The target was a bacterial molybdenum cofactor carrier protein, or possibly one domain of it. The binding site combined helical surface with neighbouring loops, and presented exposed hydrophobic side chains among numerous arginines and lysines.

Target sequence: MIEILISGGQAGADRAALDVAIRHGFPHWGWCPAGRKAEDGPIGGQYHLTETPSAKYFQRTEWNVRDADGTVVFTFGDRATGGSLRTIAFARKHGKPCLHISREHCYQPALDLQQFVELHNIKRLNVAGSRESKNPGIHLWVMGVIEDAFFWSENHPYTLGGPGEG

Starting 69-residue minibinder: QNAYYGLTPIEVLLVELPDSILKYVEAKAAGNIDPALGAKVKRAYEKLAADGEDIEEDEIEAYKQVLAD

Folding the sequences together gives this model.
């Protein structure tokens, strides 16, 4: 079972993970660029992030991969490109598990994410993927996937039984 | 770098460019323009750009600084 959600705080997939954590009072953390840089301006103080020495995006990207037990990368398209491919390359460099979830090709993203976390005994999960500007709507989609994977019993207290939790 | 065993050639460039940029910036902050590090930044950036990979805006600025130096 995951114990903390980690991300770099960028608008889109990164921010979605932090917003889900905050909604549920769940631990969150991550490296962010010096100056709390993101495409929509400085990252808000409600996000408990630590600045890397560099303002370059790639340093916080690598350090989040290095300091997690595994990384999930969310995109709409089926090919990881640019920053998403770089995240995968960093995971390979550091010998860390990495799962790419494409909305176009993944039938059951929440199930795939649950199985990935169980297979690798991931407690510290790094969430990466596309920026909101590149894939409009990805923030909302990633929030839904993470909600369904790890928090669905909290969202359905009367209509669905949990996965057997007493 | 042969420590990257198992990465594709593009993946090697994706991890090499960051390392070269950090080292170039560190040397420059210490008062040294390092031509060998500049050449590494230039090579990695230009190969990634020619392959059509998205490159972050702050890395584009680093490349431009290498050319100006």
């Amino acid at each position: 079972m995951i114990e903390i959600l980690i991300s770099g705080g960028q608008a889109g997939a990164d921010r979605a993970a932090l917003d889900v954590a905050i909604r549920h009072g769940f631990p969150h953390w991550g490296w962010c660029p010096a100056g709390r840089k993101a495409e929509d301006g400085p990252i808000g103080g409600q996000y408990h992030l630590t600045e890397t020495p560099s303002a370059k995006y790639f340093q916080r990207t690598e350090w989040n991969v290095r300091d997690a037990d595994g990384t999930v990368v969310f995109t709409f398209g089926d090919r990881a490109t640019g920053g998403s491919l770089r995240t995968i390359a960093f995971a390979r460099k550091h010998g860390k598990p990495c799962l790419h979830i494409s909305r176009e090709h993944c039938y059951q993203p929440a199930l795939d994410l649950q199985q990935f976390v169980e297979l690798h005994n991931i407690k510290r999960l790094n969430v990466a993927g596309s920026r909101e500007s590149k894939n409009p709507g990805i923030h909302l989609w990633v929030m839904g996937v993470i909600e369904d994977a790890f928090f669905w019993s909290e969202n359905h207290p009367y209509t669905l039984g949990g996965p057997g939790e007493g | 770098q042969n420590a990257y065993y198992g990465l594709t050639p593009i993946e090697v460039l994706l991890v090499e460019l960051p390392d070269s940029i950090l080292k170039y910036v560190e040397a420059k902050a210490a008062g040294n323009i390092d031509p060998a590090l500049g050449a590494k930044v230039k090579r990695a950036y230009e190969k990634l750009a020619a392959d059509g990979e998205d490159i972050e805006e702050d890395e584009i600025e680093a490349y431009k600084q290498v050319l100006a130096d």

In the starting complex, binder helix 1 supplied most of the nonpolar contact. Its Leu14 lay against target Leu85 and Arg86, Val15 against target Ala89 and Phe90, and Pro18, Ile21 and Leu22 around target Phe58. An acidic stretch leading into binder helix 3 (Glu53, Glu56, Glu57, Asp58 and Glu59) formed salt bridges with target Lys37, Arg79, Arg86 and Arg131.

All structures and effects described here came from computational prediction, and none was measured. Each mutant carried one substitution and was compared with the baseline, the best design up to that point.

## Mutant 1: E59P

The predicted outcome of E59P was a large loss of binding. In helix 3, binder Glu59 had rested against target Phe58 and formed a salt bridge with target Arg86. The mutant could not be placed reliably on the target. Proline lacks both a charge and a backbone amide hydrogen, so it may have disturbed the helix as well as removing the ion pair.

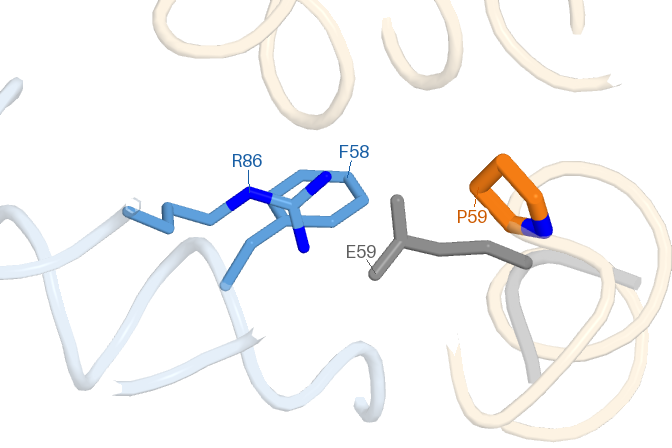
E59P laid onto the earlier pose near target Phe58 and Arg86, with the old side chain in gray, the new one in orange and target residues in blue. Throughout, dashed lines are the polar contacts of just the one model drawn; the text goes by what most predictions agree on, which may be fewer bonds.

## Mutant 2: L14E

The computed affinity with L14E fell far short of the baseline. Binder Leu14, in helix 1, had packed against target Leu85 and Arg86, with a backbone hydrogen bond to the latter. Glutamate still touched Leu85 but hydrogen-bonded to the backbone of target Gly82, and the pose shifted. Binder Tyr5 gained a backbone hydrogen bond to target Arg92, while binder Glu11 lost its contact with target Ala89 and its salt bridge to Arg92, and binder Tyr4 left target Lys93. A carboxylate was probably a poor partner for the nonpolar surface that leucine had covered.

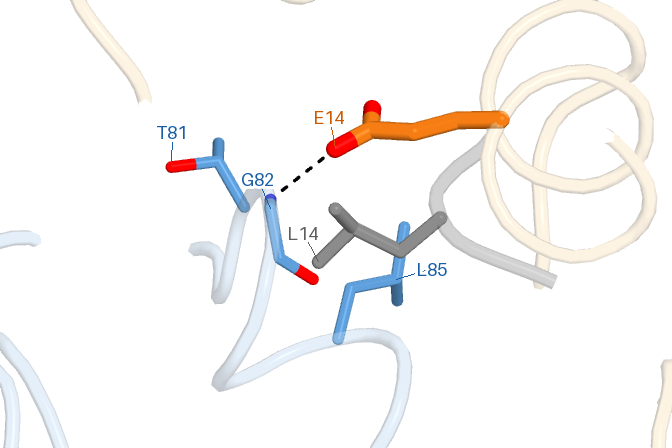
L14E near target Thr81, Gly82 and Leu85, with the old binder laid onto the new pose.

## Mutant 3: D58A

Mutant D58A behaved in the model as a severely compromised binder. Asp58, in binder helix 3, had formed a salt bridge with target Lys37, hydrogen-bonded to the backbone of target Tyr57 and packed against target Lys56 and Tyr57. Alanine retained only the Lys56 contact. Binder Glu56 and Glu57 also lost their salt bridges to target Arg131, with Glu56 turning to target Arg86. The aspartate thus appeared to anchor the surrounding acidic segment.

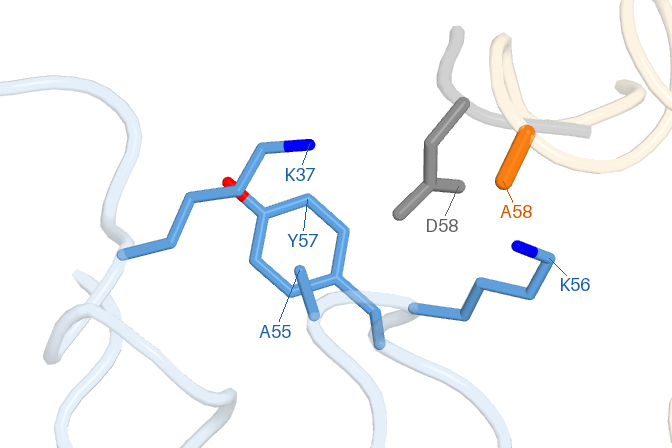
D58A with target Lys37, Ala55, Lys56 and Tyr57.

## Mutant 4: I60V

Predicted binding improved with I60V. Neither isoleucine nor the slightly smaller valine at this helix 3 position made a persistent contact with the target, so the contacts did not explain the gain. An indirect effect on the binder's own packing was possible. I60V was carried forward into the baseline.

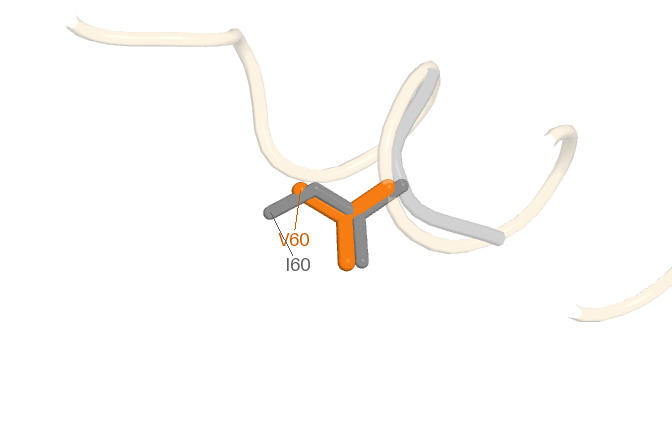
I60V, with no target residue close enough to be drawn.

## Mutant 5: E59D

Against the target, E59D made for a better binder in the prediction. Aspartate in helix 3 kept the salt bridge to target Arg86 while giving up the glutamate's contact with target Phe58. In the preceding binder loop, Asp54 gained a hydrogen bond to target Thr81, and Glu56 settled against target Gly82 and Gly83 while losing its salt bridge to target Arg131. The shorter side chain may have let the loop sit closer without sacrificing the charge pair. The baseline now carried both I60V and E59D.

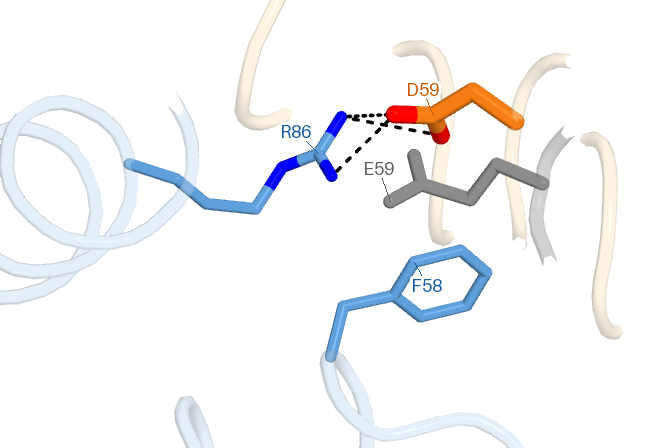
E59D with target Phe58 and Arg86.

## Mutant 6: P18F

P18F resulted in a large loss of predicted binding. Pro18, in binder helix 1, had nestled against target Phe58, Arg86 and Phe90. Phenylalanine touched Arg86, Ala89 and Phe90 but no longer Phe58. Although binder Glu56 gained a hydrogen bond to the target Gly83 backbone, binder Leu14 lost its backbone bond to Arg86, Val15 its contact with Phe90, and Asp54 its bond to target Thr81. The aromatic ring was probably too bulky for a space that suited compact proline.

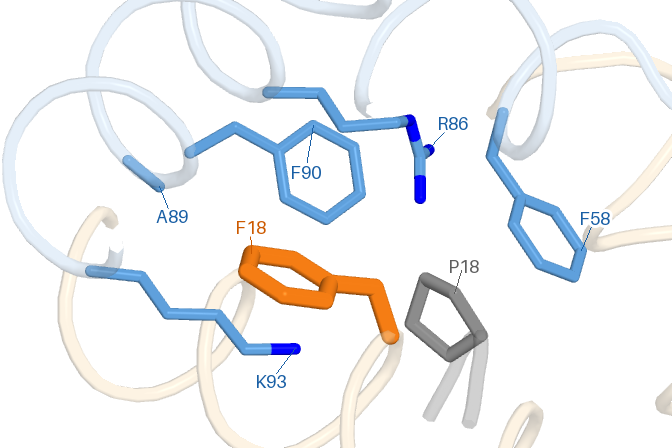
P18F with target Phe58, Arg86, Ala89, Phe90 and Lys93.

## Mutant 7: E61I

The modelled affinity with E61I roughly equalled that of the baseline. Glu61, in binder helix 3, had formed a salt bridge with target Lys56, which isoleucine only grazed. That ion pair apparently contributed little, as is common when both charges can be satisfied by water. The substitution was not retained.

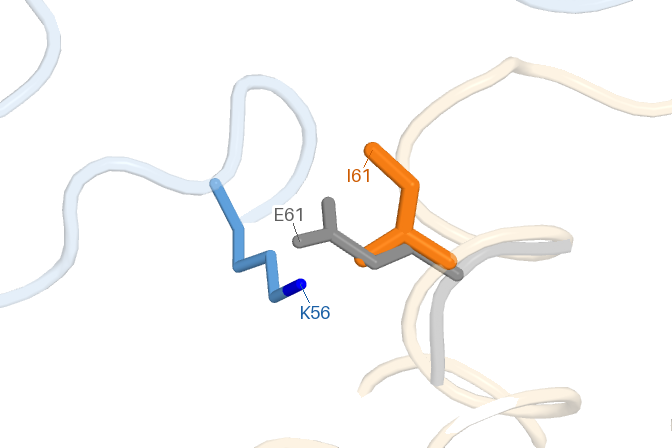
E61I with target Lys56.

## Mutant 8: L22S

Mutant L22S was predicted to be a compromised binder. Leu22, in binder helix 1, had covered part of target Phe58, whereas serine hardly reached it. Binder Asp58 also lost contact with that ring, and binder Glu61 lost its salt bridge to target Lys56. A small polar side chain presumably left the aromatic surface less well buried.

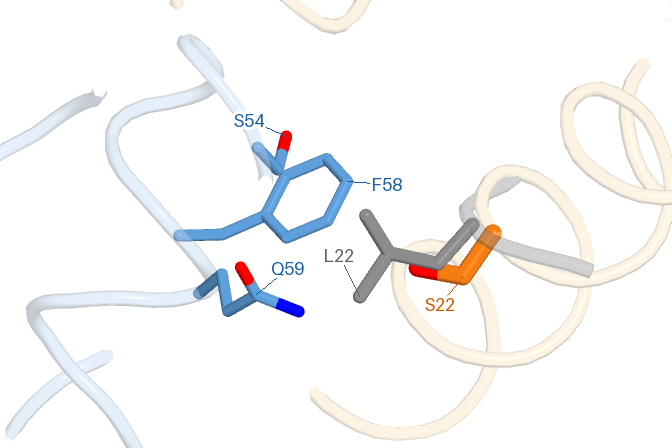
L22S with target Ser54, Phe58 and Gln59.

## Mutant 9: I10N

Computed binding held with I10N. Ile10, in binder helix 1, had only brushed target Leu85, and asparagine made no lasting contact. Elsewhere, binder Asp54 exchanged its hydrogen bond to target Thr81 for packing against target Gly82, binder Asp59 met target Phe58, and the salt bridge from binder Glu61 to target Lys56 was lost. These rearrangements had no evident net effect, and the baseline was kept.

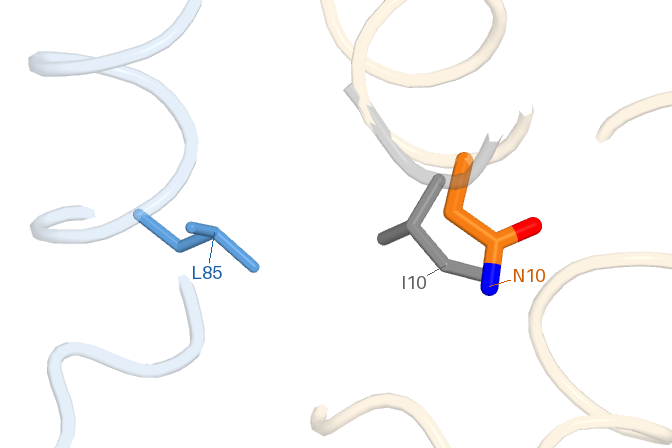
I10N with target Leu85.

## Mutant 10: L17A

L17A made for a far worse binder in the model. Leu17, in binder helix 1, had only marginal contact with target Arg86, yet the alanine mutant yielded no dependable pose. So slight a contact did not account for the result. The leucine may instead have supported the binder's fold or the placement of helix 1.

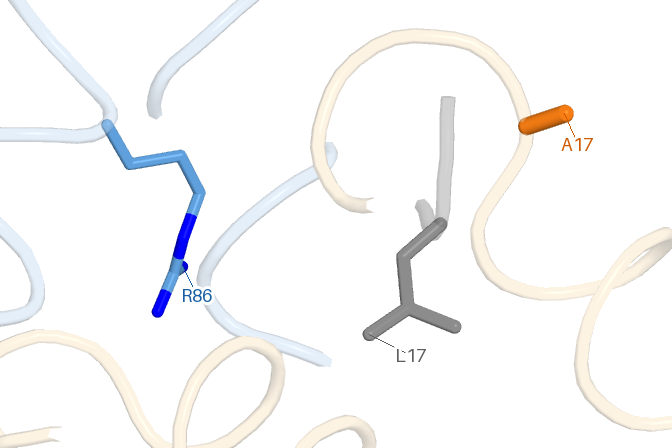
L17A with target Arg86.

## Mutant 11: D59I

The computed outcome of D59I was a large loss of binding. Isoleucine in helix 3 packed against target Phe58 and Arg86, and binder Glu56 gained packing against Arg86, but the salt bridge from binder Asp59 to that arginine was gone. Added nonpolar contact evidently did not compensate. Together with the proline and glutamate results, this suggested that binder position 59 needed a negative charge.

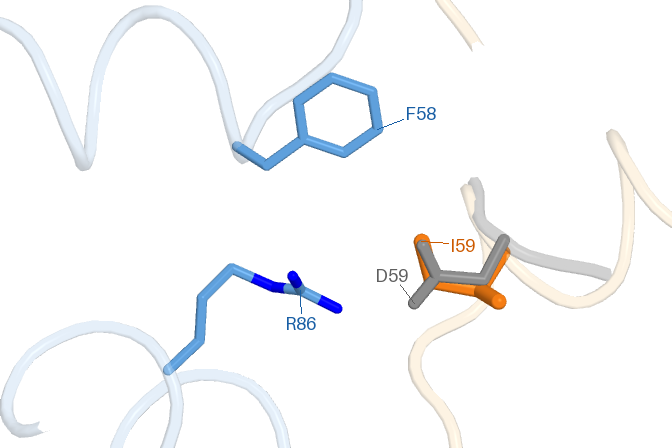
D59I with target Phe58 and Arg86.

## Mutant 12: E61Q

The affinity predicted for E61Q about matched that of the baseline, which was kept. Glutamine preserved the size of binder Glu61 but not its charge, and the salt bridge to target Lys56 gave way to no stable contact. As with isoleucine at this helix 3 position, the bridge appeared dispensable.

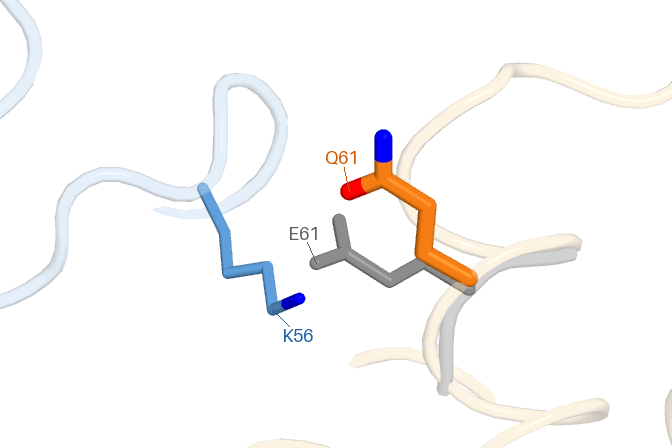
E61Q with target Lys56.

## Mutant 13: I10A

Mutant I10A behaved in the prediction as a binder equivalent to the baseline and was not adopted. Alanine gave up the faint contact between binder Ile10 and target Leu85. Since neither a small nor a polar replacement mattered, this helix 1 position seemed peripheral to the interface.

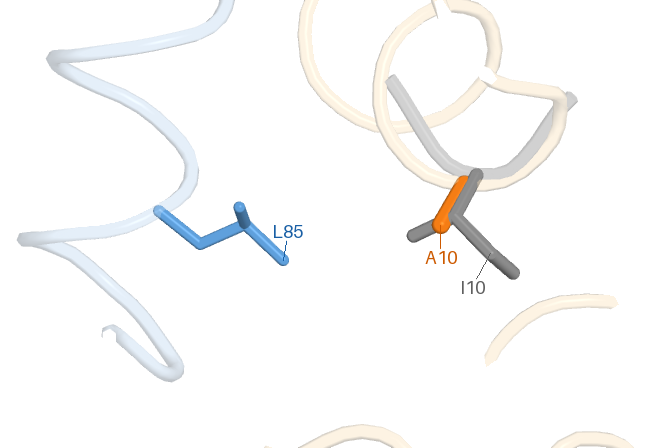
I10A with target Leu85.

## Mutant 14: D58T

Modelled binding worsened with D58T. Threonine in helix 3 kept the contact with target Lys56 but lost the aspartate's salt bridge to target Lys37, its hydrogen bond to the target Tyr57 backbone and its packing against target Phe58. Binder Glu61 also parted from Lys56. The penalty was milder than that of alanine, albeit on a different baseline, but a hydroxyl apparently could not stand in for the carboxylate.

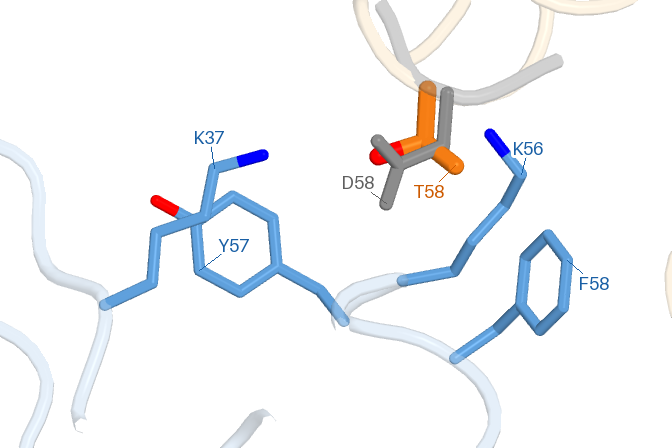
D58T with target Lys37, Lys56, Tyr57 and Phe58.

## Mutant 15: E56Q

Against the target, E56Q was predicted to make a far worse binder. In the baseline, Glu56 of the binder loop lay against target Gly82 and Gly83 and formed a salt bridge with target Arg86. With glutamine, no trustworthy pose emerged. Because the two side chains are nearly the same shape, the missing charge was the likely cause. The same exchange had been neutral at binder position 61, so salt bridges were apparently of very unequal value.

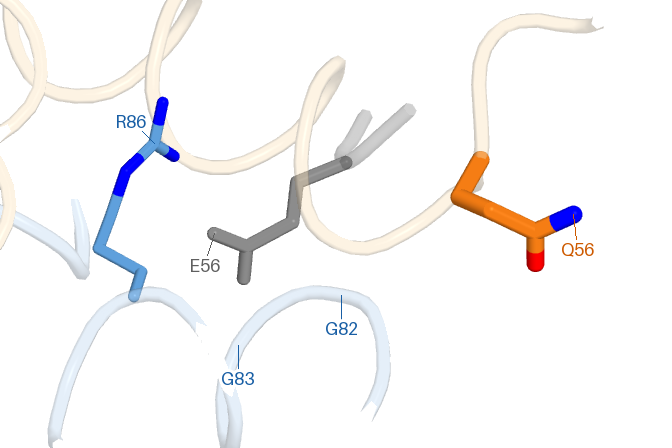
E56Q laid onto the earlier pose near target Gly82, Gly83 and Arg86.

## Mutant 16: L22H

The outcome expected from L22H was a loss of binding. Histidine in helix 1 did not reproduce the packing of binder Leu22 against target Phe58 and only skimmed target Gln59. Serine and histidine differ greatly in size yet both lost most or all of this contact, which pointed to a preference for a hydrophobic side chain.

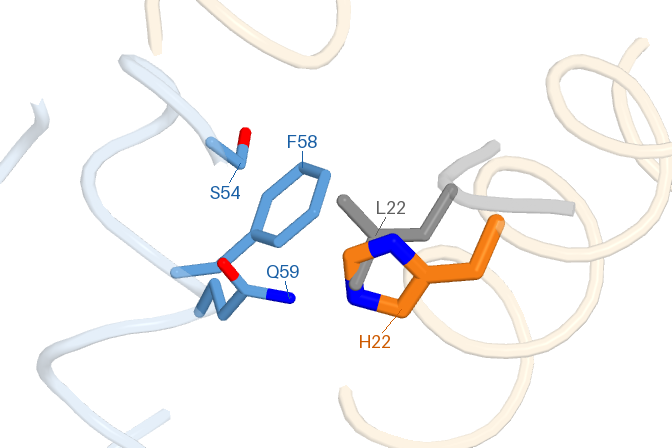
L22H with target Ser54, Phe58 and Gln59.

## Mutant 17: D58F

The computed affinity with D58F trailed that of the baseline by a wide margin. The pose shifted, and the new phenylalanine in helix 3 lay against target Gly82 and Arg86, abandoning the aspartate's partners, target Lys37, Lys56, Tyr57 and Phe58. Binder Glu57 gained a hydrogen bond to the target Gly83 backbone, and binder Asp59 met target Phe58. However, binder Leu14 lost its backbone bond to Arg86, Pro18 its packing against Arg86, and Asp54 its bond to target Thr81. All three replacements of binder Asp58 had removed the same salt bridge and hydrogen bond, and here bulk probably added to the cost.

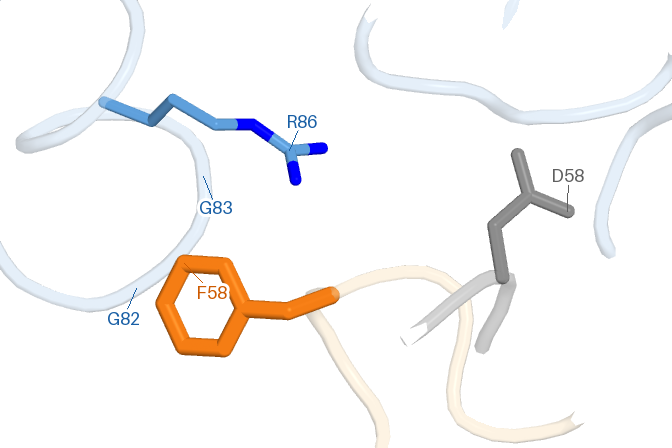
D58F near target Gly82, Gly83 and Arg86, with the old binder laid onto the new pose.

## Mutant 18: L14E

Mutant L14E, now made on the baseline carrying I60V and E59D, behaved in the model as a severely compromised binder. Glutamate in helix 1 again touched target Leu85 and hydrogen-bonded to the target Gly82 backbone. This time the backbone bond to target Arg86 survived, but the leucine's packing against Arg86 did not. Binder Glu56 left Gly82 and gained a hydrogen bond to the target Gly83 backbone and a salt bridge to target Arg131. Binder Asp54 lost target Thr81, and binder Glu61 lost target Lys56. A large penalty on both backgrounds suggested that this position required nonpolar packing, despite the basic surroundings.

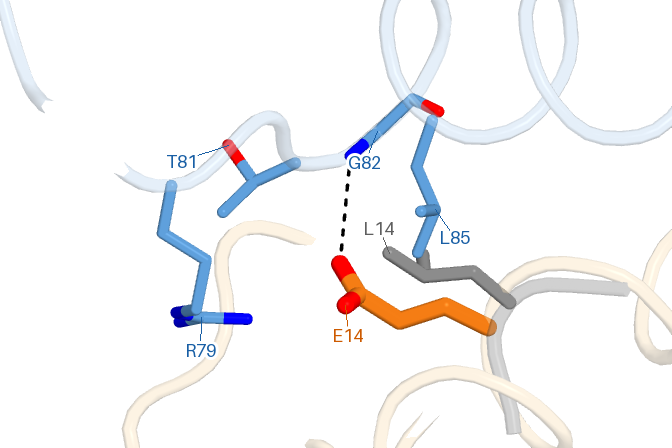
L14E near target Arg79, Thr81, Gly82 and Leu85, with the old binder laid onto the new pose.

## Final design

The best design combined I60V and E59D. It was predicted to bind far better than the starting design, and its interface was modelled with confidence.

Final sequence: QNAYYGLTPIEVLLVELPDSILKYVEAKAAGNIDPALGAKVKRAYEKLAADGEDIEEDDVEAYKQVLAD

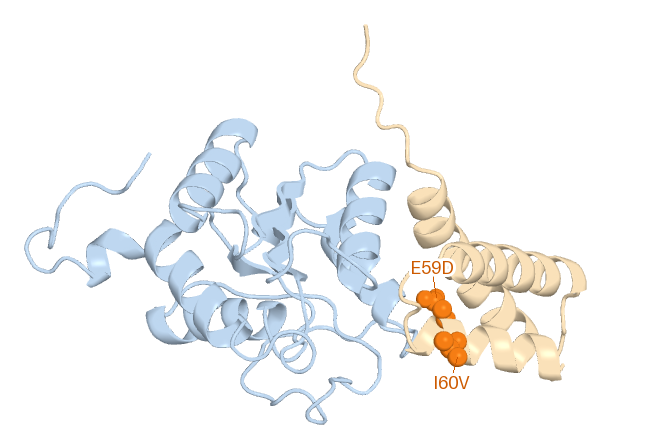
The whole final complex, with the target in pale blue, the binder in pale orange and the side chains that differ from the start as orange spheres.

## What the predictions favored

The predictions favored a binder with a closely fitting nonpolar helix beside an acidic segment. On binder helix 1, they favored leucine at 14 against target Leu85 and Arg86, compact proline at 18 against target Phe58 and Phe90, and leucine at 22 over target Phe58. Binder Leu17 also mattered, and valine was preferred to isoleucine at 60, both perhaps indirectly.

In the acidic segment, the preferred residues were binder Glu56 and Asp59 facing target Arg86, with aspartate ahead of glutamate at 59, and binder Asp58 engaging target Lys37 and the Tyr57 backbone. Binder positions 10 and 61 tolerated the substitutions tried. Other contacts, including the salt bridges from binder Glu11, Glu53 and Glu57 to target Arg92, Arg79 and Arg131, respectively, were not tested directly.

The predictions argued against removing the charge at binder position 56, 58 or 59, placing an acid at 14 or a polar residue at 22, trimming Leu17 to alanine, and introducing a bulky aromatic ring at 18 or 58.